# Reading an antibody interface on an archaeal DUF424 protein

Our target is a DUF424 domain-containing protein from Archaea, possibly a single domain of the full protein.

Here is its sequence: MIAKIHEIDYRTILAVCDKEHLGKEFEEGEIFFKVSERFYKGKEVTKKELEELLQQADSINLFGNKCVEVALNQKLISEKNIILIKGIKHAQIYRV

Our starting binder is an antibody Fv: VH: EVQLVESGGGLIQPGGSLRLSCSASEFDLSWYALTWVRQAPGKGLEWVSIISNDGHTKYADSVKGRFSISRDDSRNTLYLQMNSLRAEDTAVYYCARSPFPFGIVISRGDFSIWGQGTMVTVSS VL: QSALTQPPSASGSPGQSVTISCTGTRSDNDDYYDVSWYQQHPGKAPKLIISENSKRPSGVPARFSGSKSGNRASLTVSGLQTEDEADYYCSSNGPLPKPGVFGTGTKVTVL

Co-folded model of the target and the binder:
Amino acid sequence: MIAKIHEIDYRTILAVCDKEHLGKEFEEGEIFFKVSERFYKGKEVTKKELEELLQQADSINLFGNKCVEVALNQKLISEKNIILIKGIKHAQIYRV
Amino acid sequence: EVQLVESGGGLIQPGGSLRLSCSASEFDLSWYALTWVRQAPGKGLEWVSIISNDGHTKYADSVKGRFSISRDDSRNTLYLQMNSLRAEDTAVYYCARSPFPFGIVISRGDFSIWGQGTMVTVSS
Amino acid sequence: QSALTQPPSASGSPGQSVTISCTGTRSDNDDYYDVSWYQQHPGKAPKLIISENSKRPSGVPARFSGSKSGNRASLTVSGLQTEDEADYYCSSNGPLPKPGVFGTGTKVTVL
Repeated sequence: MIAKIHEIDYRTILAVCDKEHLGKEFEEGEIFFKVSERFYKGKEVTKKELEELLQQADSINLFGNKCVEVALNQKLISEKNIILIKGIKHAQIYRV
Repeated sequence: EVQLVESGGGLIQPGGSLRLSCSASEFDLSWYALTWVRQAPGKGLEWVSIISNDGHTKYADSVKGRFSISRDDSRNTLYLQMNSLRAEDTAVYYCARSPFPFGIVISRGDFSIWGQGTMVTVSS
Repeated sequence: QSALTQPPSASGSPGQSVTISCTGTRSDNDDYYDVSWYQQHPGKAPKLIISENSKRPSGVPARFSGSKSGNRASLTVSGLQTEDEADYYCSSNGPLPKPGVFGTGTKVTVL
């Protein structure tokens, strides 16, 4: 899994994707989605490292079945936060 | 403070063209999805167009082929090029920003930051 | 283009509650479909007051509440105040395949 921490407009955002998806584009119906390297390209992390990063982030953005499942198991997201793009799970939580 | 300010509205004849601008201050446009929403006098809100942070665009059927949304992230500015204007395009045009950085789904239409609008009147 | 229907008007006395419905057709209001609510005073830009069916952005008073059940969303303004007199719009937003649309609008009058 690939993780990157952003500081954008006084927010800390953890961007995570499964490694196989990095840089790919997906189009399904009205959705167009690019797994942008600018946003997702960071360090390779283990499940345990991701679990620690998820506890520290106030906003998260996840693309991939593996990284989304880690956040689900920690109860940081729920099924209503998950969409499927070409069968791949995507979830976003932004603290207001 | 975080602001959006529209400009470029005015009076134009049918068939004419206008270019609207929306300048952002105190935030980086390049992370956000941006939209144009219009409101005809005495009428409701109508979505016009959206551009994602990576440049992907969508348009309402009523403006497809006539309007073009674009962004210049180096100038922190959103544009709407309006061609072949019609009387029914008469409205206040608002620009708005998604609530959170990196809106990946172009159809997510939550808009938390709005400009005050610019009036476009299409009349003979 | 609008697939979201709202009553054209609603009214209440100060201190009372007003509830506005937002009803879609077909998939506009299914379980994957989030509804937002905007308040607009005359001559002003819309202001987002409810997102994700029921969440209040920072600075929105607690007397504004939203809910969604099936194909129907509701905005309730409790403890109605004179400054709540405005137009209110629902908006659908969702991942697929429904681009954002606005409801027909509701004028709330405080009597």

We number each chain sequentially, without an antibody numbering scheme. The site is mostly strands, with adjoining loops and a short helical stretch. It offers hydrophobic side chains, including target Ile8, Phe32, Phe39 and Tyr94, among charged ones such as Asp9, Glu30 and Arg38.

No experiment stands behind what follows: the structures and the binding outcomes are all predictions. Each trial modifies the best design so far, which we call the parent sequence.

## Trial 1

We begin with heavy-chain Ser30 to Gly and Asp54 to Ile. Against the target, this variant is predicted to perform far worse than the parent sequence.

Ser30, in CDR-H1, hydrogen-bonds to target Arg38 through both backbone and side chain, whereas glycine only grazes it. Ile54 settles more closely against target Phe32 and Lys34, which apparently cannot compensate.

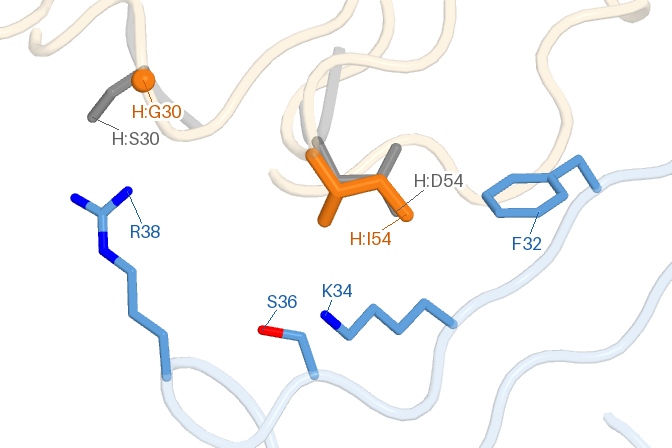
Heavy-chain Ser30 to Gly and Asp54 to Ile near target Phe32, Lys34 and Arg38, with old side chains gray, new ones orange and target residues blue. Each close-up shows one of several predicted models, with close polar atoms joined by dashes; the text counts only contacts that most of the models share.

## Trial 2

Next come heavy-chain Phe100 to Ile and Val105 to Ile, both in CDR-H3. The predicted consequence is essentially preserved binding.

Phe100 lies against target Tyr94 and Val96, and isoleucine keeps only the Tyr94 contact. Ile105 brushes target Phe32. A smaller hydrophobic side chain seems adequate at position 100, but we keep the parent sequence.

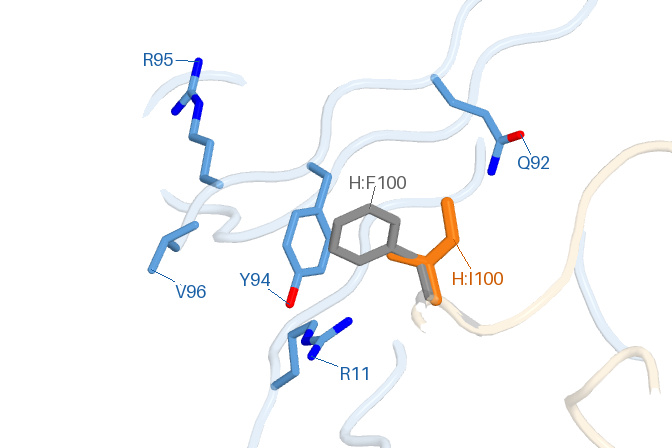
Heavy-chain Phe100 to Ile beside target Tyr94 and Val96.

## Trial 3

Consider heavy-chain Tyr32 to Gln with light-chain Pro95 to Tyr and Pro99 to Gln. Relative to the parent sequence, predicted affinity is sharply lowered.

Tyr32 hydrogen-bonds to target Asp9, while the prolines skim target Ile31 and Glu30. The variant cannot be placed reliably, so we can only suspect a lost bond or a loosened CDR-L3.

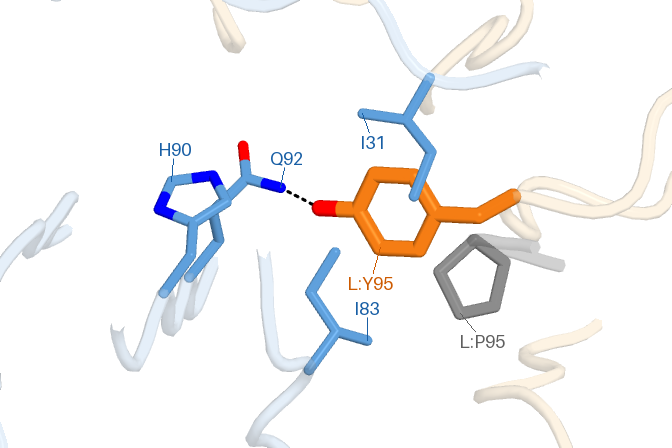
Light-chain Pro95 to Tyr, with target Ile31, Ile83, His90 and Gln92.

## Trial 4

Now take heavy-chain Pro99 to Leu and light-chain Leu96 to Pro. This variant is predicted to outperform the parent sequence.

Leu99 makes light contact with target Arg11, where proline had no steady partner, and Pro96 sits closer against target Glu30. These gains are small, so altered loop shape may contribute. We carry both substitutions forward.

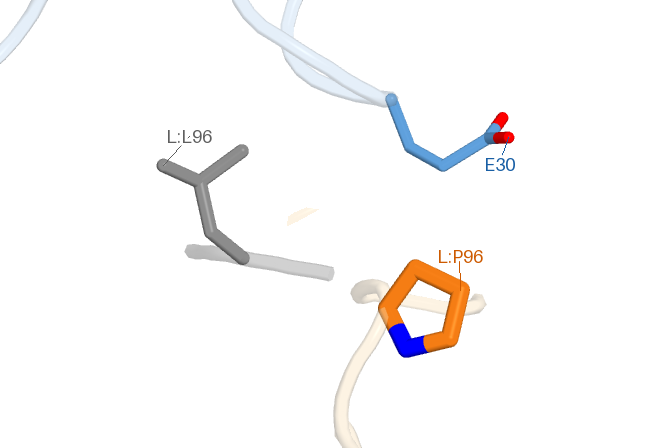
Light-chain Leu96 to Pro at target Glu30, with the old binder overlaid on the new pose.

## Trial 5

We turn to heavy-chain Ser30 to Tyr and Pro101 to Trp. The predicted consequence is greatly weakened binding.

Ser30 bonds to target Arg38, while Pro101 nestles against target Ile8 and Ile13, its backbone bonding to Tyr94. The large replacement rings may not fit, though the variant yields no trustworthy pose to inspect.

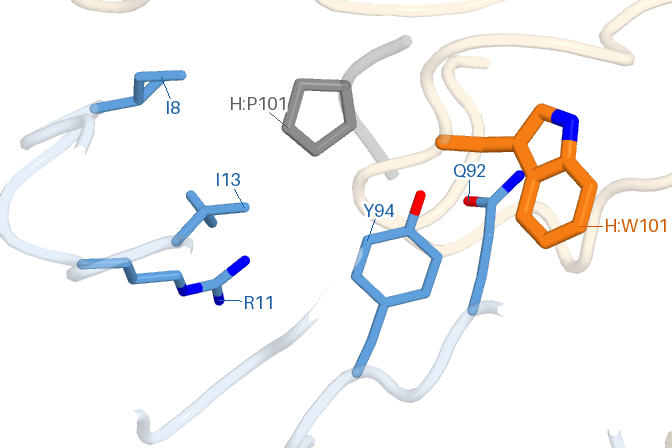
Heavy-chain Pro101 to Trp among target Ile8, Ile13 and Tyr94.

## Trial 6

Consider heavy-chain Ile106 to Lys and light-chain Pro57 to Thr. Predicted affinity is neither clearly raised nor lowered.

Position 106 trades hydrophobic contact with target Ile31 for a hydrogen bond to the backbone of target Lys80, plausibly an even exchange. Position 57 still just reaches target Val96. The parent sequence stays.

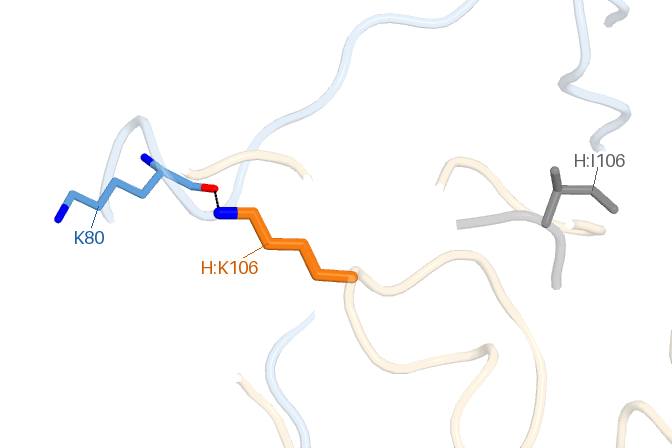
Heavy-chain Ile106 to Lys near target Lys80, with the old binder overlaid on the new pose.

## Trial 7

Here we have heavy-chain His56 to Tyr, Pro101 to Arg and Ser107 to Val. The variant is predicted to perform worse than the parent sequence.

Tyr56 keeps the contact with target Phe32, and Val107 loses only a faint one with target Ile83. The likelier cost is Arg101, which lies against target Gln92 and gives up proline's hydrophobic seat and backbone bond.

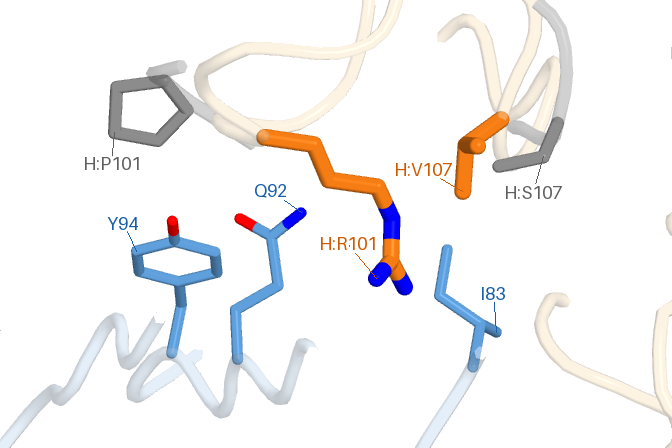
Heavy-chain Pro101 to Arg and Ser107 to Val near target Ile83, Gln92 and Tyr94, with the old binder overlaid on the new pose.

## Trial 8

Next are heavy-chain Trp31 to Leu and light-chain Pro96 to Arg. The predicted consequence is weakened binding.

The broad tryptophan ring spans target His6, Ile8, Arg38 and Phe39, but leucine reaches only Ile8. Arg96 loses the contact with target Glu30 despite its complementary charge. Either loss could matter.

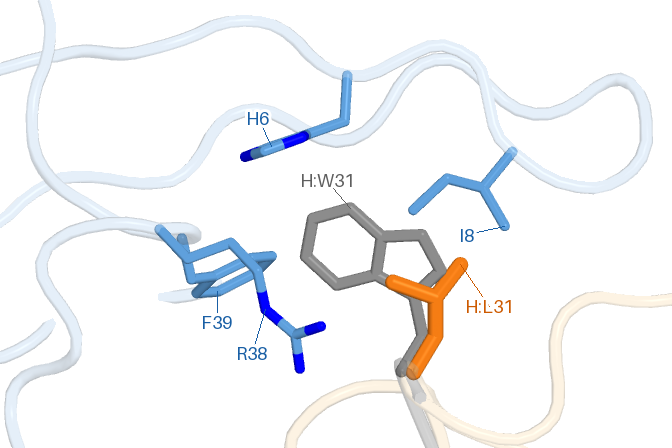
Heavy-chain Trp31 to Leu, with target His6, Ile8, Arg38 and Phe39.

## Trial 9

Consider heavy-chain His56 to Tyr and Lys58 to Arg, with light-chain Asp34 to Phe. Relative to the parent sequence, predicted affinity is raised.

The contacts do not explain why. Tyr56 still rests against target Phe32, Arg58 merely brushes target Glu30 where lysine formed a salt bridge, and position 34 remains unengaged. Heavy-chain Trp31 even loses target Phe39. We carry all three substitutions forward.

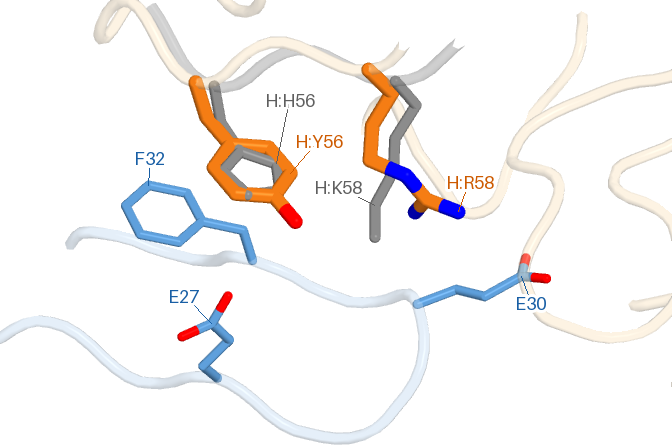
Heavy-chain His56 to Tyr and Lys58 to Arg beside target Glu30 and Phe32.

## Trial 10

Now take heavy-chain Asp54 to Pro, Phe100 to Asn and Phe102 to Leu. This variant is predicted to perform far worse than the parent sequence.

Asp54 contacts target Lys34, and Phe100 covers target Arg11, Tyr94 and Val96. Phe102 meets target Ser36 and Phe39, its backbone bonding to Asn61 and Tyr94. No dependable pose emerges for the variant, but removing both rings plausibly strips away central packing.

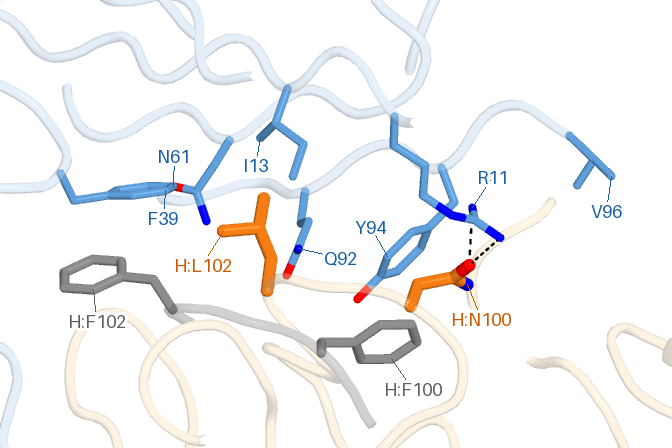
Heavy-chain Phe100 to Asn and Phe102 to Leu, with target Arg11, Phe39, Asn61, Tyr94 and Val96.

## Trial 11

We try heavy-chain Pro101 to Glu, Phe102 to Thr and Ile106 to Arg, plus light-chain Arg56 to Tyr. The predicted consequence is weakened binding.

The pose shifts. Glu101 gains a salt bridge to target Arg11 and Thr102 bonds to target Gln92, but their original backbone bonds disappear, as does the bridge from heavy-chain Asp28 to target Arg38. Arg106 loosens against target Glu30, and Tyr56 of the light chain leaves target Val96. The new contacts apparently cannot replace the old arrangement.

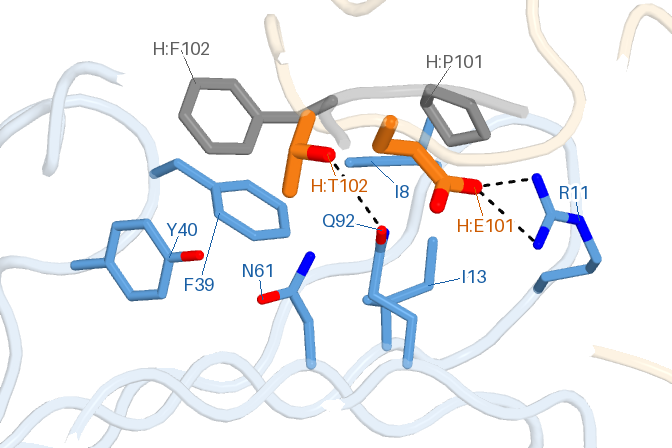
Heavy-chain Pro101 to Glu and Phe102 to Thr, with target Arg11, Phe39, Asn61 and Gln92.

## Trial 12

Consider heavy-chain Asp54 to Tyr and Phe102 to Leu, with light-chain Pro95 to Arg and Pro99 to Arg. Predicted affinity is lowered.

Again the pose moves. Tyr54 bonds to the backbone of target Phe32 and Lys34, and Arg99 reaches target Glu30 as position 95 leaves it. Leu102 keeps target Phe39 but loses the backbone bonds to target Asn61 and Tyr94, which may outweigh those gains.

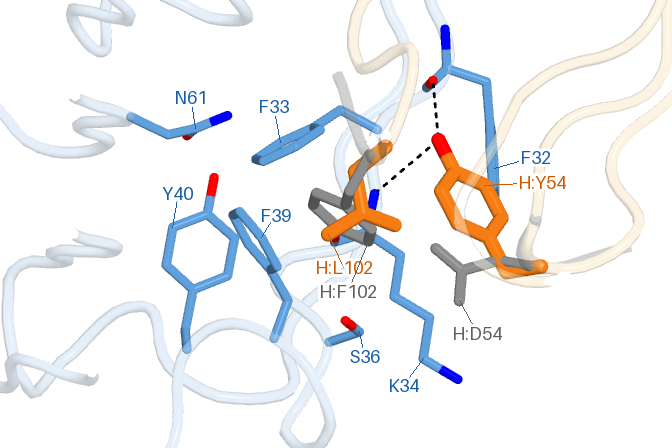
Heavy-chain Asp54 to Tyr and Phe102 to Leu, with target Phe32, Lys34, Phe39 and Asn61.

## Trial 13

Here CDR-H3 receives heavy-chain Ile106 to Tyr, Arg108 to Asn, Gly109 to Arg and Asp110 to Ile. The variant is predicted to perform better than the parent sequence.

Position 106 moves from target Glu30 to Ile83, a natural hydrophobic partner for a ring. Unchanged heavy-chain Ser107 gains a hydrogen bond to target Gln92. The other three new residues make no lasting target contact and may act through loop shape. We carry all four forward.

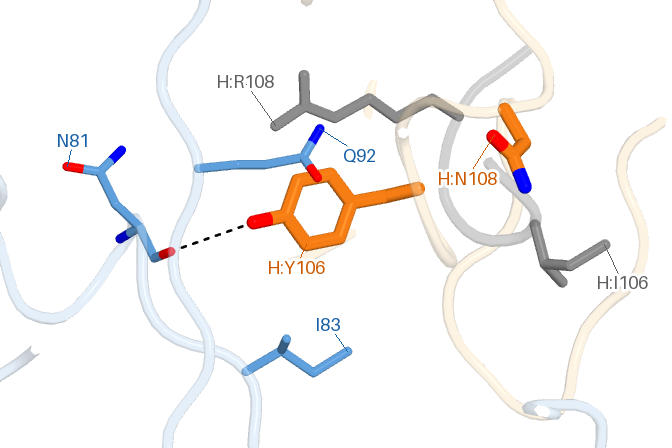
Heavy-chain Ile106 to Tyr and Arg108 to Asn near target Ile83 and Gln92, with the old binder overlaid on the new pose.

## Trial 14

Next come heavy-chain Tyr32 to Asn, Arg58 to His and Phe100 to Trp, with light-chain Lys55 to Val. The predicted consequence is greatly weakened binding.

Asn32 loses the bond to target Asp9, His58 lacks the salt bridge arginine now makes with target Glu30, and Val55 withdraws from target Val96. Heavy-chain Leu99 also loses a backbone bond to target Arg11. Trp100 adds contact with target Arg95, seemingly too little to offset these losses.

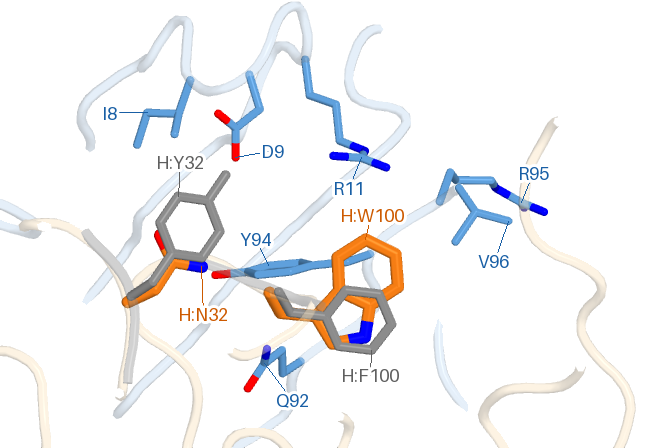
Heavy-chain Tyr32 to Asn and Phe100 to Trp, with target Asp9, Arg11, Tyr94 and Arg95.

## Trial 15

Consider heavy-chain Tyr32 to Phe and Phe102 to Gly, with light-chain Tyr32 to Arg and Pro97 to Gly. Predicted affinity is sharply lowered.

Without a hydroxyl, heavy-chain Phe32 contacts target Ile8 instead of bonding to Asp9. Gly102 scarcely reaches target Phe39, and both it and heavy-chain Pro101 lose their backbone bonds. The light-chain substitutions keep their contacts, so suspicion falls on the heavy chain.

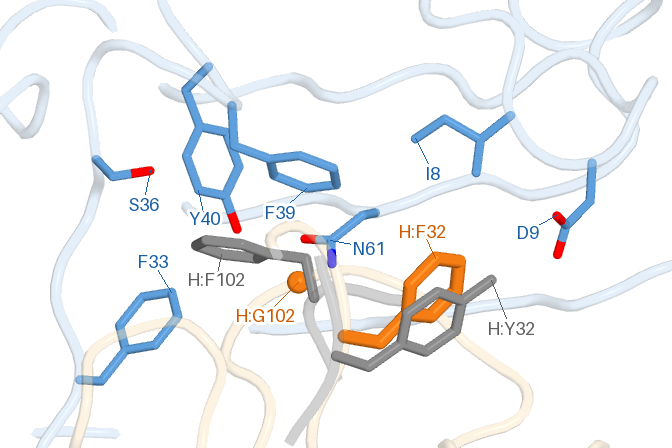
Heavy-chain Tyr32 to Phe and Phe102 to Gly, with target Ile8, Asp9, Phe39 and Asn61.

## Trial 16

Now take heavy-chain Trp31 to Phe, Phe102 to Tyr and Ile104 to Met, plus light-chain Ser51 to Gln. This variant is predicted to perform far worse than the parent sequence.

Phe31 loses target His6, Tyr102 switches a backbone bond from target Tyr94 to Gln92, and Met104 leaves target Phe33 for Ile83 and Gln92. Framework position 51 still grazes target Val96. Hydrogen bonds to target Arg38, Glu25 and Arg11 vanish elsewhere, suggesting that conservative changes together can unsettle a close fit.

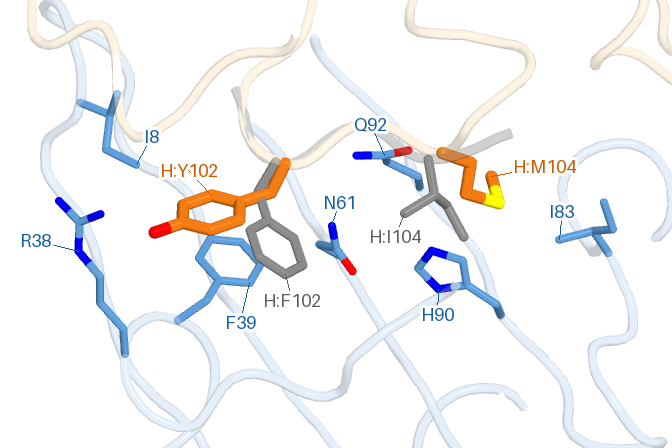
Heavy-chain Phe102 to Tyr and Ile104 to Met, with target Phe39, Asn61, Ile83, His90 and Gln92.

## Trial 17

We turn to light-chain Asn53 to Asp and Pro97 to Asp. The predicted consequence is roughly preserved binding.

Position 53 remains unengaged, while Asp97 moves against the like-charged target Glu30. Heavy-chain Asp54 loses target Lys34, and heavy-chain Tyr56 loses its bond to target Glu25, so these contacts may be dispensable. We keep the parent sequence.

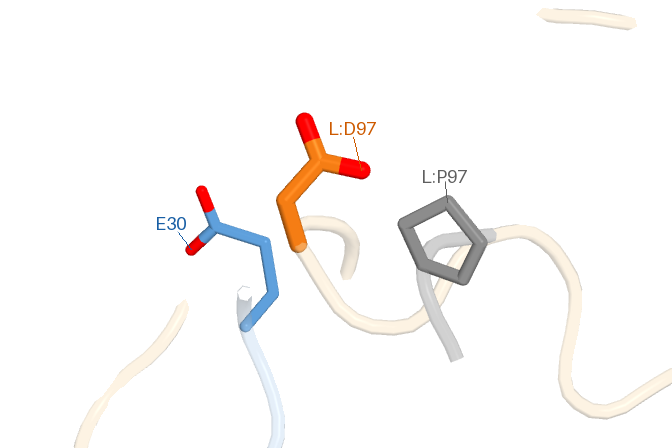
Light-chain Pro97 to Asp at target Glu30, with the old binder overlaid on the new pose.

## Trial 18

Consider heavy-chain Ser30 to Thr and Phe102 to His, with light-chain Ser51 to Ala and Pro96 to Leu. Predicted affinity stays about level with the parent sequence, which we retain.

Threonine keeps a hydroxyl and the bonds to target Arg38. His102 lays its ring against target Phe39 and Tyr40, bonds to Ser36, and preserves the backbone bonds to Asn61 and Tyr94. The light-chain substitutions alter only glancing contacts. Conserving these interactions probably explains the tolerance.

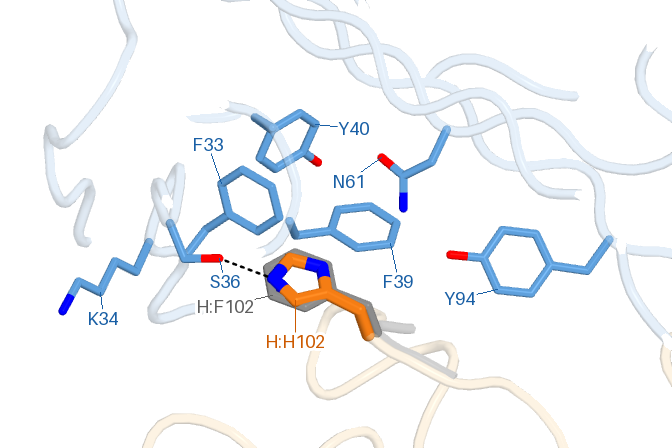
Heavy-chain Phe102 to His among target Ser36, Phe39, Tyr40, Asn61 and Tyr94.

## What this target wants

The best design combines the substitutions of trials 4, 9 and 13. It has a confidently modelled interface and is predicted to bind far better than the start.

Here is its sequence: VH: EVQLVESGGGLIQPGGSLRLSCSASEFDLSWYALTWVRQAPGKGLEWVSIISNDGYTRYADSVKGRFSISRDDSRNTLYLQMNSLRAEDTAVYYCARSLFPFGIVYSNRIFSIWGQGTMVTVSS VL: QSALTQPPSASGSPGQSVTISCTGTRSDNDDYYFVSWYQQHPGKAPKLIISENSKRPSGVPARFSGSKSGNRASLTVSGLQTEDEADYYCSSNGPPPKPGVFGTGTKVTVL

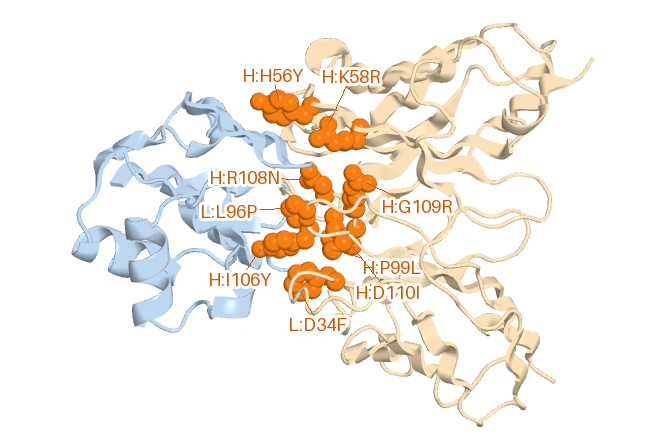
The final complex, with the target pale blue, the binder pale orange and side chains that differ from the start as orange spheres.

Because the substitutions come in groups, our lessons about single positions are inferences. Above all, the predictions favor a CDR-H3 that keeps its backbone bonds to target Arg11, Asn61, Gln92 and Tyr94. On the heavy chain, that goes with a hydrophobic residue at 100, compact Pro101 against target Ile8 and Ile13, phenylalanine or histidine at 102 against target Phe39, and Ile104 against target Phe33 and His90.

Around that core, the predictions favor heavy-chain serine or threonine at 30 for target Arg38, broad Trp31 over target His6 and Ile8, and the Tyr32 hydroxyl for target Asp9. Heavy-chain Asp28 and Arg97 add salt bridges to target Arg38 and Asp9. The improved designs also place heavy-chain Tyr56 against target Phe32, Arg58 by target Glu30 and Tyr106 against target Ile83. The light chain contributes mainly at the edges, at target Ile83 and Val96.

The predictions argue against shrinking heavy-chain Trp31, removing the Tyr32 hydroxyl, putting bulk or charge at 101, or losing the ring at 102. Here, a new contact seldom appears to repay the disruption of the hydrogen bonds already in place.